Client: My target is a DUF1488 domain-containing protein from Bradyrhizobium: MDGFKIKIARIEIISPNERGEDLRLAFQFESDQTSFSLPVFLNSREFDDTEVVEVARSKLYEVFRQLCDQCKVWQLSDDERRKLASINARPAS

My starting design is an 86-residue minibinder: RRRLRRVRRRLRRLRGDVGELIEILEELVEFINYDKMTDEEAALFVRAGKLKEYFKRTGGASSDPELVRLFARFVRRLDPIIERQQ

Computed backbone of the complex, before any changes:
């Protein structure tokens, strides 16, 4: 099975930080490969309280989009993978 | 489960004491499944939490009876949410 199970583990009202953020939503991510938690911080003055989950999910999407873009340079091309694999197959000469 | 029944009993007997409302809410947060709340239920929880933080900051000494009644109403509405999640 590919993909993550994503759930909201907690919503917490906190003392505002430097950016005025007074809400913390902890998202839990589970897959066969890894498990982790990410907090999302929101300023509740910027949206209607009924939008809290929607806004948190939108912010989370943007975080992952940025991370995906940043990690892109770490990918090996198919050619690079083939070159590395050929090192293991070469006889010692 | 036994702790939740005790907390819910306290909530039903509640007479508008802000300190007790804060304690009850702080116990109830451990029984909420946040992933199963509707948007309206999440809003209710956030509003209750904001009032809790307001009363903690002000010490409750300047009690606005309307705000206390509103806080009590929001905390009491969490009870059926938790019940549905069982």
């Amino acid at each position: 099975m590919d993909g993550f199970k994503i759930k909201i583990a907690r919503i917490e009202i906190i003392s505002p930080n430097e950016r005025g953020e007074d809400l913390r939503l902890a998202f839990q991510f589970e897959s066969d490969q890894t498990s982790f938690s990410l907090p999302v911080f929101l300023n509740s003055r910027e949206f209607d309280d009924t939008e809290v989950v929607e806004v948190a999910r939108s912010k989370l999407y943007e975080v992952f989009r940025q991370l995906c873009d940043q990690c892109k340079v770490w990918q090996l091309s198919d050619d690079e993978r083939r070159k590395l694999a050929s090192i293991n197959a070469r006889p010692a000469s | 489960r036994r702790r939740l029944r005790r907390v819910r009993r306290r909530l039903r007997r509640l007479r508008g004491d802000v300190g007790e409302l804060i304690e009850i809410l702080e116990e109830l947060v451990e029984f909420i499944n946040y992933d199963k709340m509707t948007d309206e239920e999440a809003a209710l929880f956030v509003r209750a939490g904001k009032l809790k933080e307001y009363f903690k900051r002000t010490g409750g000494a300047s009690s606005d009876p309307e705000l206390v009644r509103l806080f009590a109403r929001f905390v009491r509405r969490l009870d059926p949410i938790i019940e549905r999640q069982q």

How does it sit?

Consultant: The structures here are computed, and every shift in binding is a prediction, not a measurement. Binder Y34 lies across target strand residues I8 through I11, while binder D35 touches K7 and hydrogen-bonds to the I8 backbone. E30, in the binder's second helix, forms a salt bridge with target R10. From its third helix, A43 meets target D49 and T50, F45 meets I11, and E53 meets I13. Binder R47 and K50 both pair with target D49, and K50 also hydrogen-bonds to S44.

Client: The first trial is R13→G + V29→A + A42→T. R13 makes no lasting contact, V29 grazes target R10, and A42 grazes target V52 and V53. Which way does predicted affinity shift?

Consultant: Sharply downward, by prediction. No credible bound arrangement emerges, which such faint contacts don't explain. The starting design remains the parent, the one we build on.

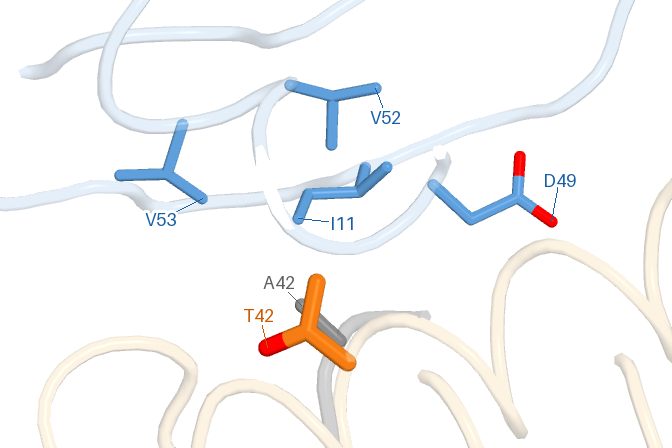
A42→T near target I11, D49, V52 and V53, with the old side chain gray, the new orange and target residues blue. Each close-up shows one of several predicted models, with close polar atoms joined by dashes; only those that persist from model to model count as bonds in the text.

Client: Is V29→A + D39→S a predicted gain-of-binding variant? Third-helix D39 brushes target T50 and V53.

Consultant: No, predicted binding is neutral, so the parent stays. A29 leaves the target, and S39 rests against T50. Binder D35 loses its backbone-to-backbone bond but gains a salt bridge to target R57; these and other small shifts may cancel.

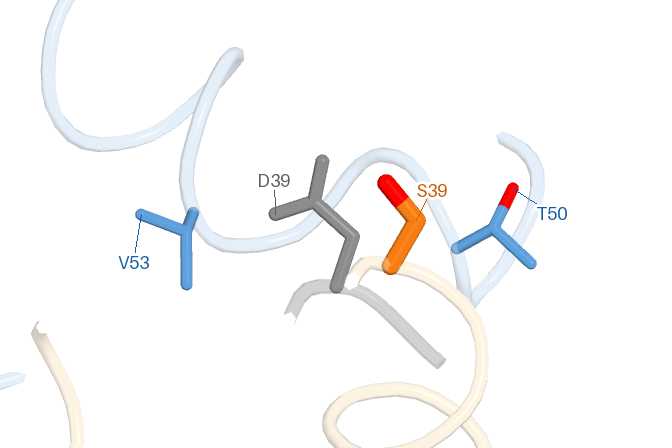
D39→S near target T50 and V53.

Client: Would Y34→I + M37→I + V46→A be expected to raise or lower binding? Y34 covers target I8 through I11, loop residue M37 skims I11, and V46 lightly meets I11, I13, L23, D49 and V52.

Consultant: Lower it greatly, most likely, with no reliable placement on the target. Losing the broad tyrosine ring is a plausible cause, though the substitutions aren't separated.

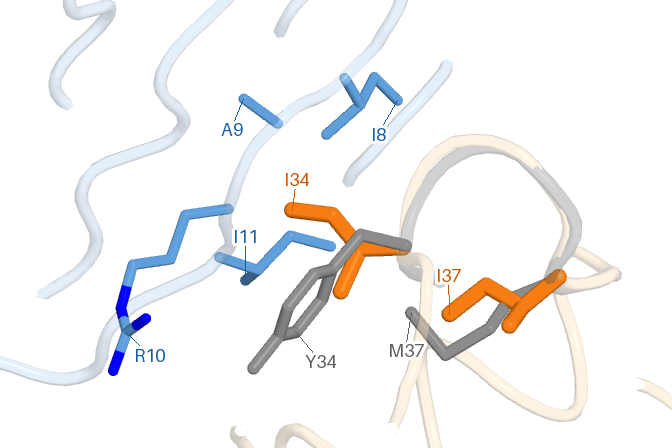
Y34→I + M37→I overlaid on the parent's pose, beside target I8, A9, R10 and I11.

Client: What happens with L25→F + A42→T? Second-helix L25 is off the interface, and A42 just reaches target V52 and V53.

Consultant: Predicted binding improves, and this becomes the parent. T42 settles against target V52, and binder D39 against T50. Threonine's extra methyl may fill a small gap, though F25, still off the interface, could help indirectly.

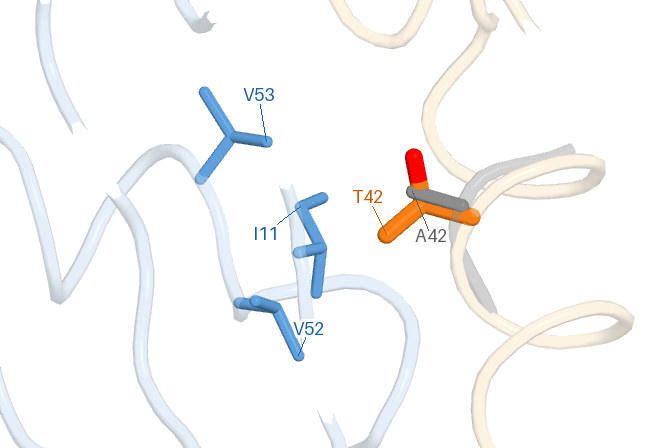
A42→T near target I11, V52 and V53.

Client: Predict the direction for E30→A + K50→R. E30 pairs with target R10, and K50 with target S44 and D49.

Consultant: Downward; predicted affinity drops. R50 keeps lysine's partners, but A30 cannot pair with R10. That lost salt bridge is the likelier cause.

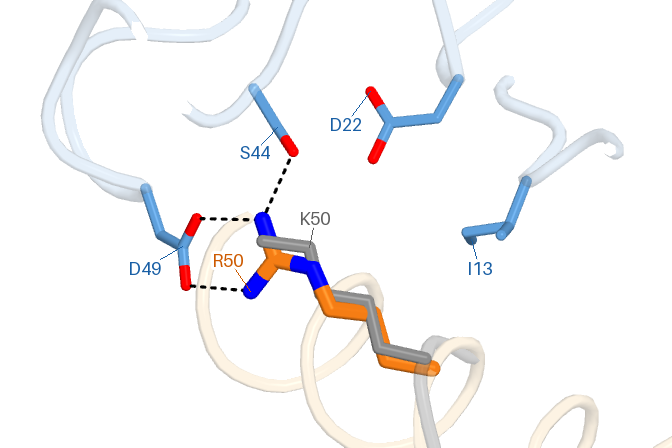
K50→R near target I13, D22, S44 and D49.

Client: Is V46→M + E53→V expected to gain binding? V46 sits loosely by target I13, L23, D49 and V52, and E53 touches I13.

Consultant: No, it is predicted to lose binding. V53 still meets target I13, and M46 presses on L23, D49 and V52, but binder R47 loses its salt bridge to D49. The longer methionine may crowd that aspartate.

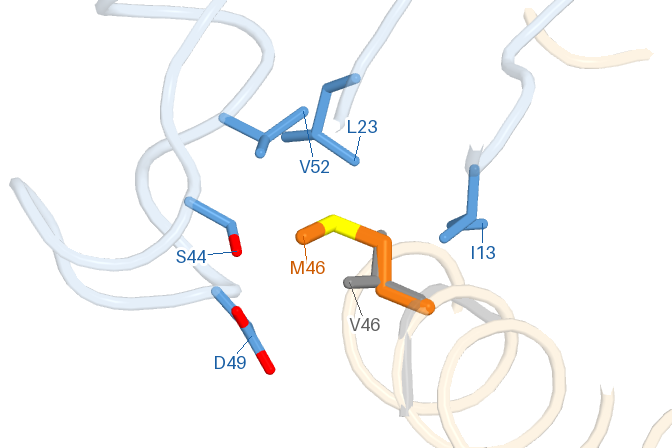
V46→M near target I13, L23, S44, D49 and V52.

Client: Is E53→F + A61→R predicted to raise or lower binding? E53 lies against target I13, while loop residue A61 has no partner.

Consultant: Raise it, most likely, giving a new parent. F53 covers target I13 and I14, while R61 stays clear. An aromatic ring probably suits those isoleucines better than a charged glutamate, though both substitutions share the result.

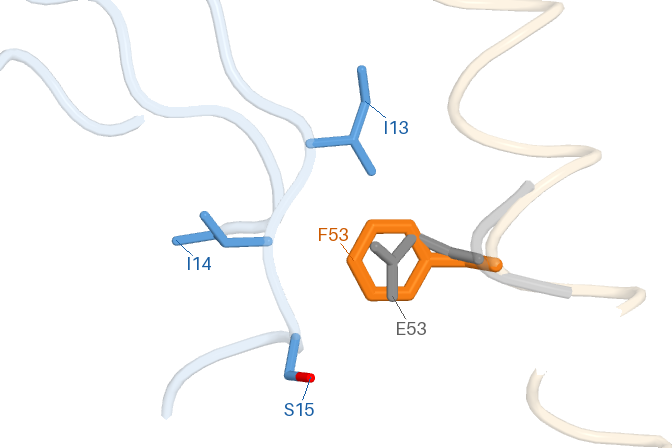
E53→F near target I13, I14 and S15.

Client: What if we go with G49→I + K50→S? G49 grazes target I13, and K50 bonds to target S44 and D49.

Consultant: Predicted binding gets much weaker. I49 contacts target I11, E12 and I13, but S50 gives up lysine's bonds. Binder E30 also loses target R10, and T42 loses V52, suggesting that the added bulk or missing anchor displaces the binder.

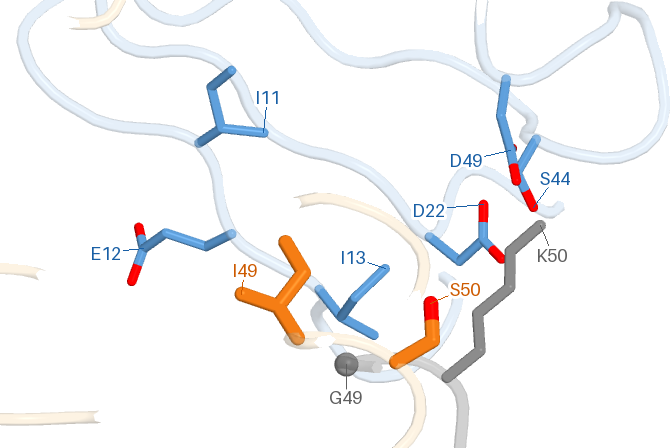
G49→I + K50→S near target I11, E12, I13, D22, S44 and D49.

Client: Which way for D35→Q + E40→I? D35 touches target K7 and bonds to the I8 backbone; third-helix E40 skims target T50.

Consultant: Steeply downward, as modelled. Q35 keeps K7 and a hydrogen bond to I8, but the backbone-to-backbone bond goes, and I40 loses touch. Glutamine may fit this loop poorly, though that bond also vanished in the neutral second trial.

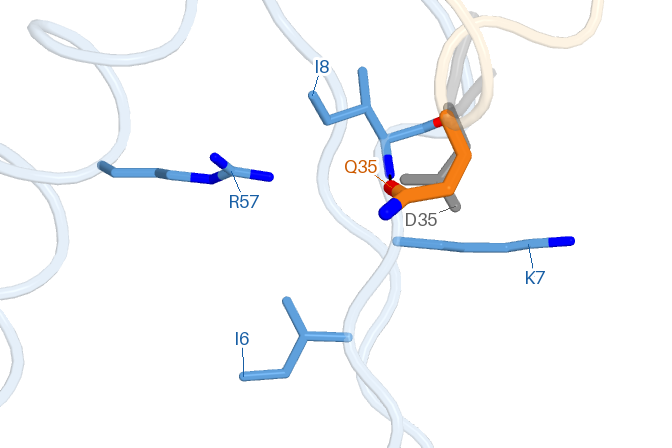
D35→Q near target I6, K7, I8 and R57.

Client: Is R13→G + R57→Q a predicted gain? Neither binder arginine holds the target.

Consultant: No, computed binding is neutral, and the parent stands. Neither replacement makes contact. Each substitution from the first trial has now been tolerated elsewhere, so that outcome may reflect their combination.

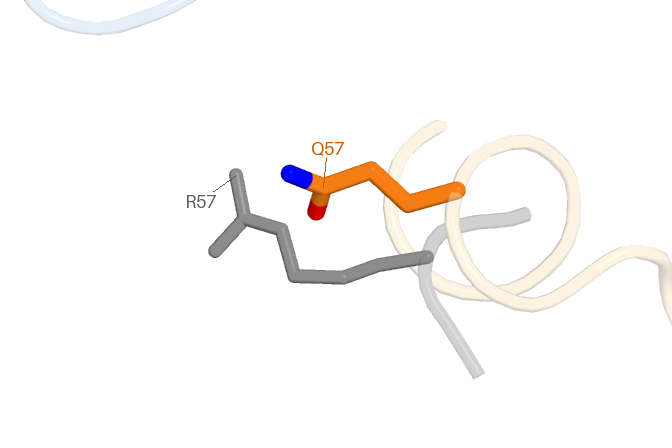
Binder R57→Q, with no target residue close enough to draw.

Client: Should E40→S + T42→F be expected to raise or lower binding? E40 brushes target T50, and T42 rests on target V52.

Consultant: Lower it substantially, most likely. S40 still brushes T50, while F42 reaches I11, V52 and V53. Despite the wider contact, the ring may be too large for a space that accommodates threonine.

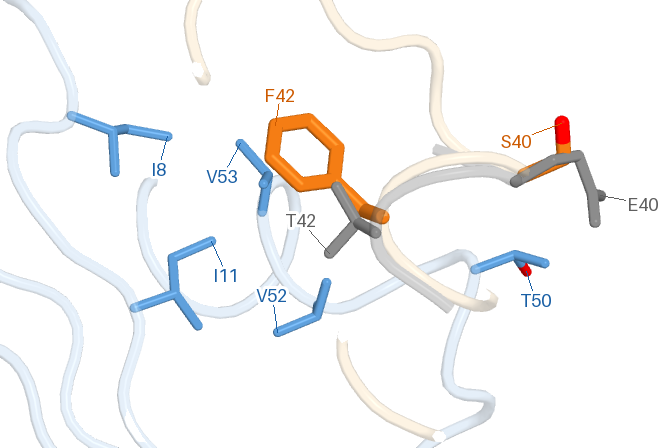
E40→S + T42→F near target I8, I11, T50, V52 and V53.

Client: What happens with K50→F + F53→G? K50 engages target S44 and D49, and F53 covers I13 and I14.

Consultant: Predicted binding falls heavily, leaving no convincing complex. F50 cannot form lysine's polar bonds and glycine has no side chain to cover the isoleucines, so either could be responsible.

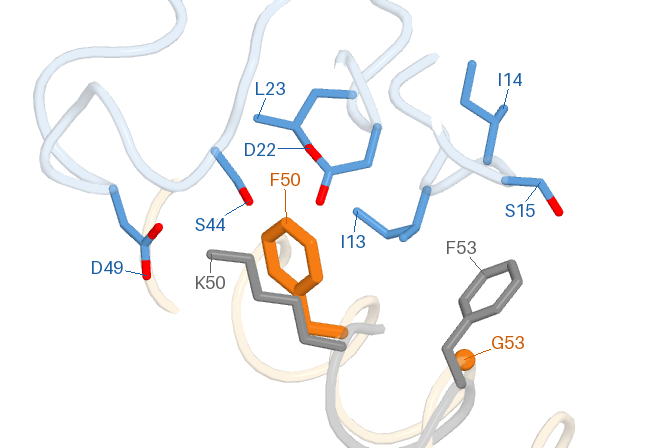
K50→F + F53→G near target I13, I14, S15, D22, L23, S44 and D49.

Client: Predict the shift for V46→E + F53→T. V46 borders target I13, L23, D49 and V52, next to F53's isoleucine patch.

Consultant: Far downward, most likely, with no dependable docking. Glutamate would put negative charge among greasy residues and beside D49, while threonine would cover less of the patch.

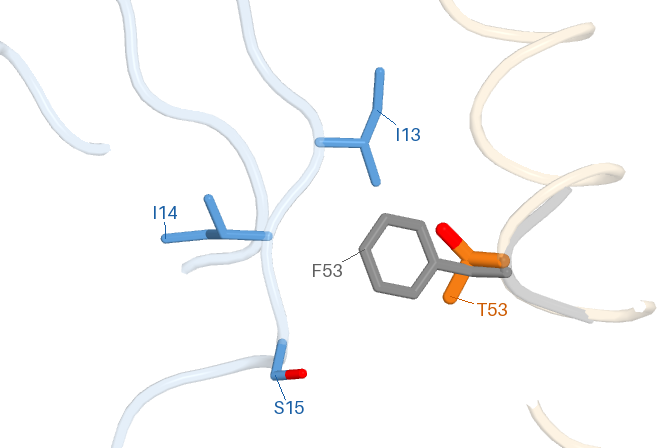
F53→T overlaid on the parent's pose, beside target I13, I14 and S15.

Client: Is E40→I + V46→F + K50→I predicted to gain binding? E40 skims target T50, V46 borders L23 and its neighbors, and K50 holds S44 and D49.

Consultant: No, the predicted loss is large, and the binder finds no clear seat. Crowding at 46 and the missing charge at 50 are both plausible reasons.

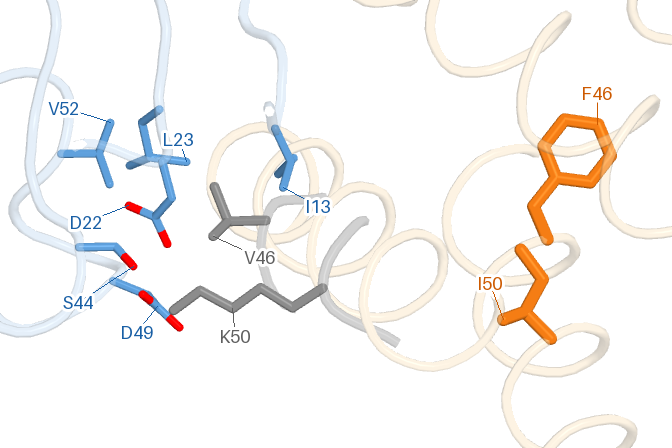
V46→F + K50→I overlaid on the parent's pose, beside target I13, D22, L23, S44, D49 and V52.

Client: Would R47→I + F53→R be expected to raise or lower binding? R47 pairs with target D49, and F53 lies over I13 and I14.

Consultant: Lower it severely, most likely; no trustworthy complex appears. The pair puts a hydrocarbon by the aspartate and a charge by the isoleucines, probably mismatching both sites.

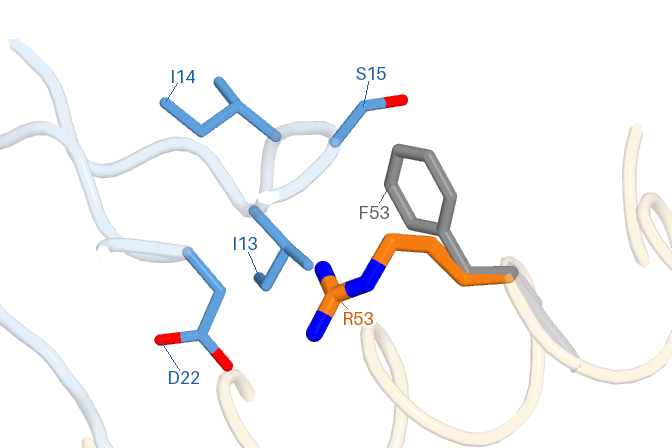
F53→R overlaid on the parent's pose, beside target I13, I14, S15 and D22.

Client: What about R1→N + E41→Q + R57→Q? None of these binder residues keeps contact with the target.

Consultant: Predicted binding is roughly unchanged, so we keep the parent. The replacements stay off the interface, and binder T42 slips from target V52 without evident cost.

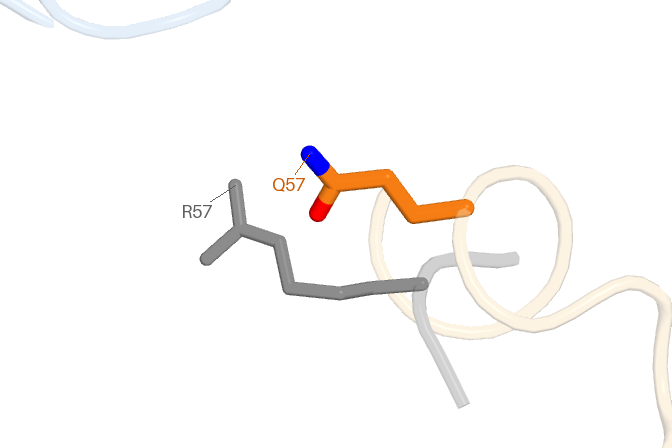
Binder R57→Q, with no target residue near enough to show.

Client: Which direction for M37→L + L67→K + D79→S? M37 grazes target I11, while fourth-helix L67 and D79 have no partners.

Consultant: Upward; predicted affinity rises, and these substitutions are kept. None of the new residues holds the target, so contacts don't explain the gain.

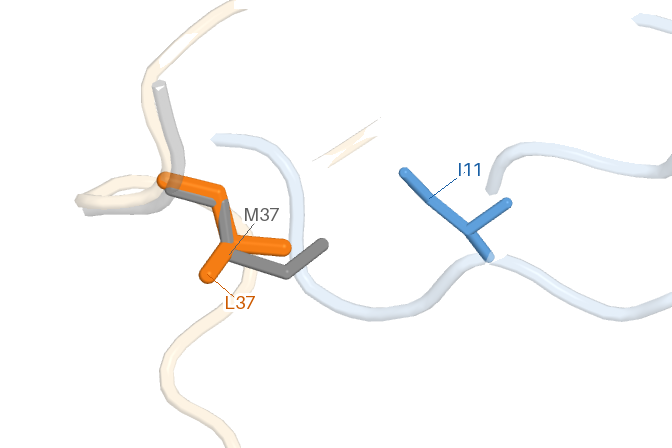
M37→L near target I11.

Client: Which design is best overall?

Consultant: That one, carrying L25→F + M37→L + A42→T + E53→F + A61→R + L67→K + D79→S. It is predicted to bind far better than the start, with a confidently modelled interface: RRRLRRVRRRLRRLRGDVGELIEIFEELVEFINYDKLTDEETALFVRAGKLKFYFKRTGGRSSDPEKVRLFARFVRRLSPIIERQQ

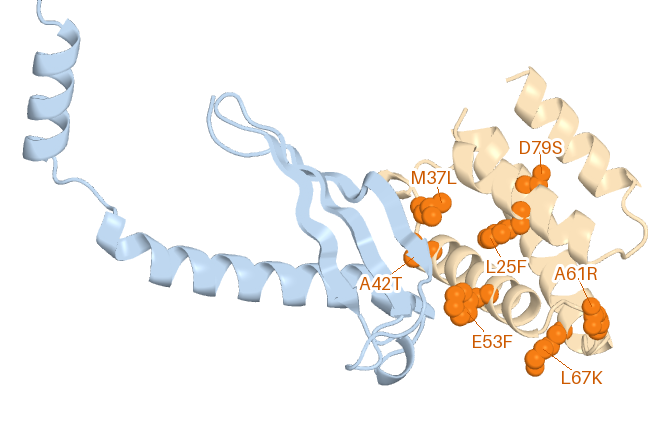
The final complex, with the target pale blue, the binder pale orange and side chains differing from the start as orange spheres.

Client: So what does this target want from a binder?

Consultant: The predictions favor hydrophobic cover along its strand and positive charge at its D49. On the binder, that means aromatic Y34 across target I8 through I11, F45 against I11, and F53 over I13 through S15, with D35 bonding to the I8 backbone. Basic R47 and K50 pair with target D49, and K50 also bonds to S44. An acid at binder position 30, facing target R10, looks worth keeping, though that salt bridge isn't a firm feature of the final model.

Between these anchors, the predictions favor modest side chains on the binder: threonine at 42 against target V52, alanine at 43, valine at 46 and glycine at 49. They disfavor bulk at 42, 46 or 49, lost charge at 47 or 50, and small or charged residues at 53. Since the substitutions come in groups, each preference is an inference, but added contact alone is a poor guide to predicted affinity.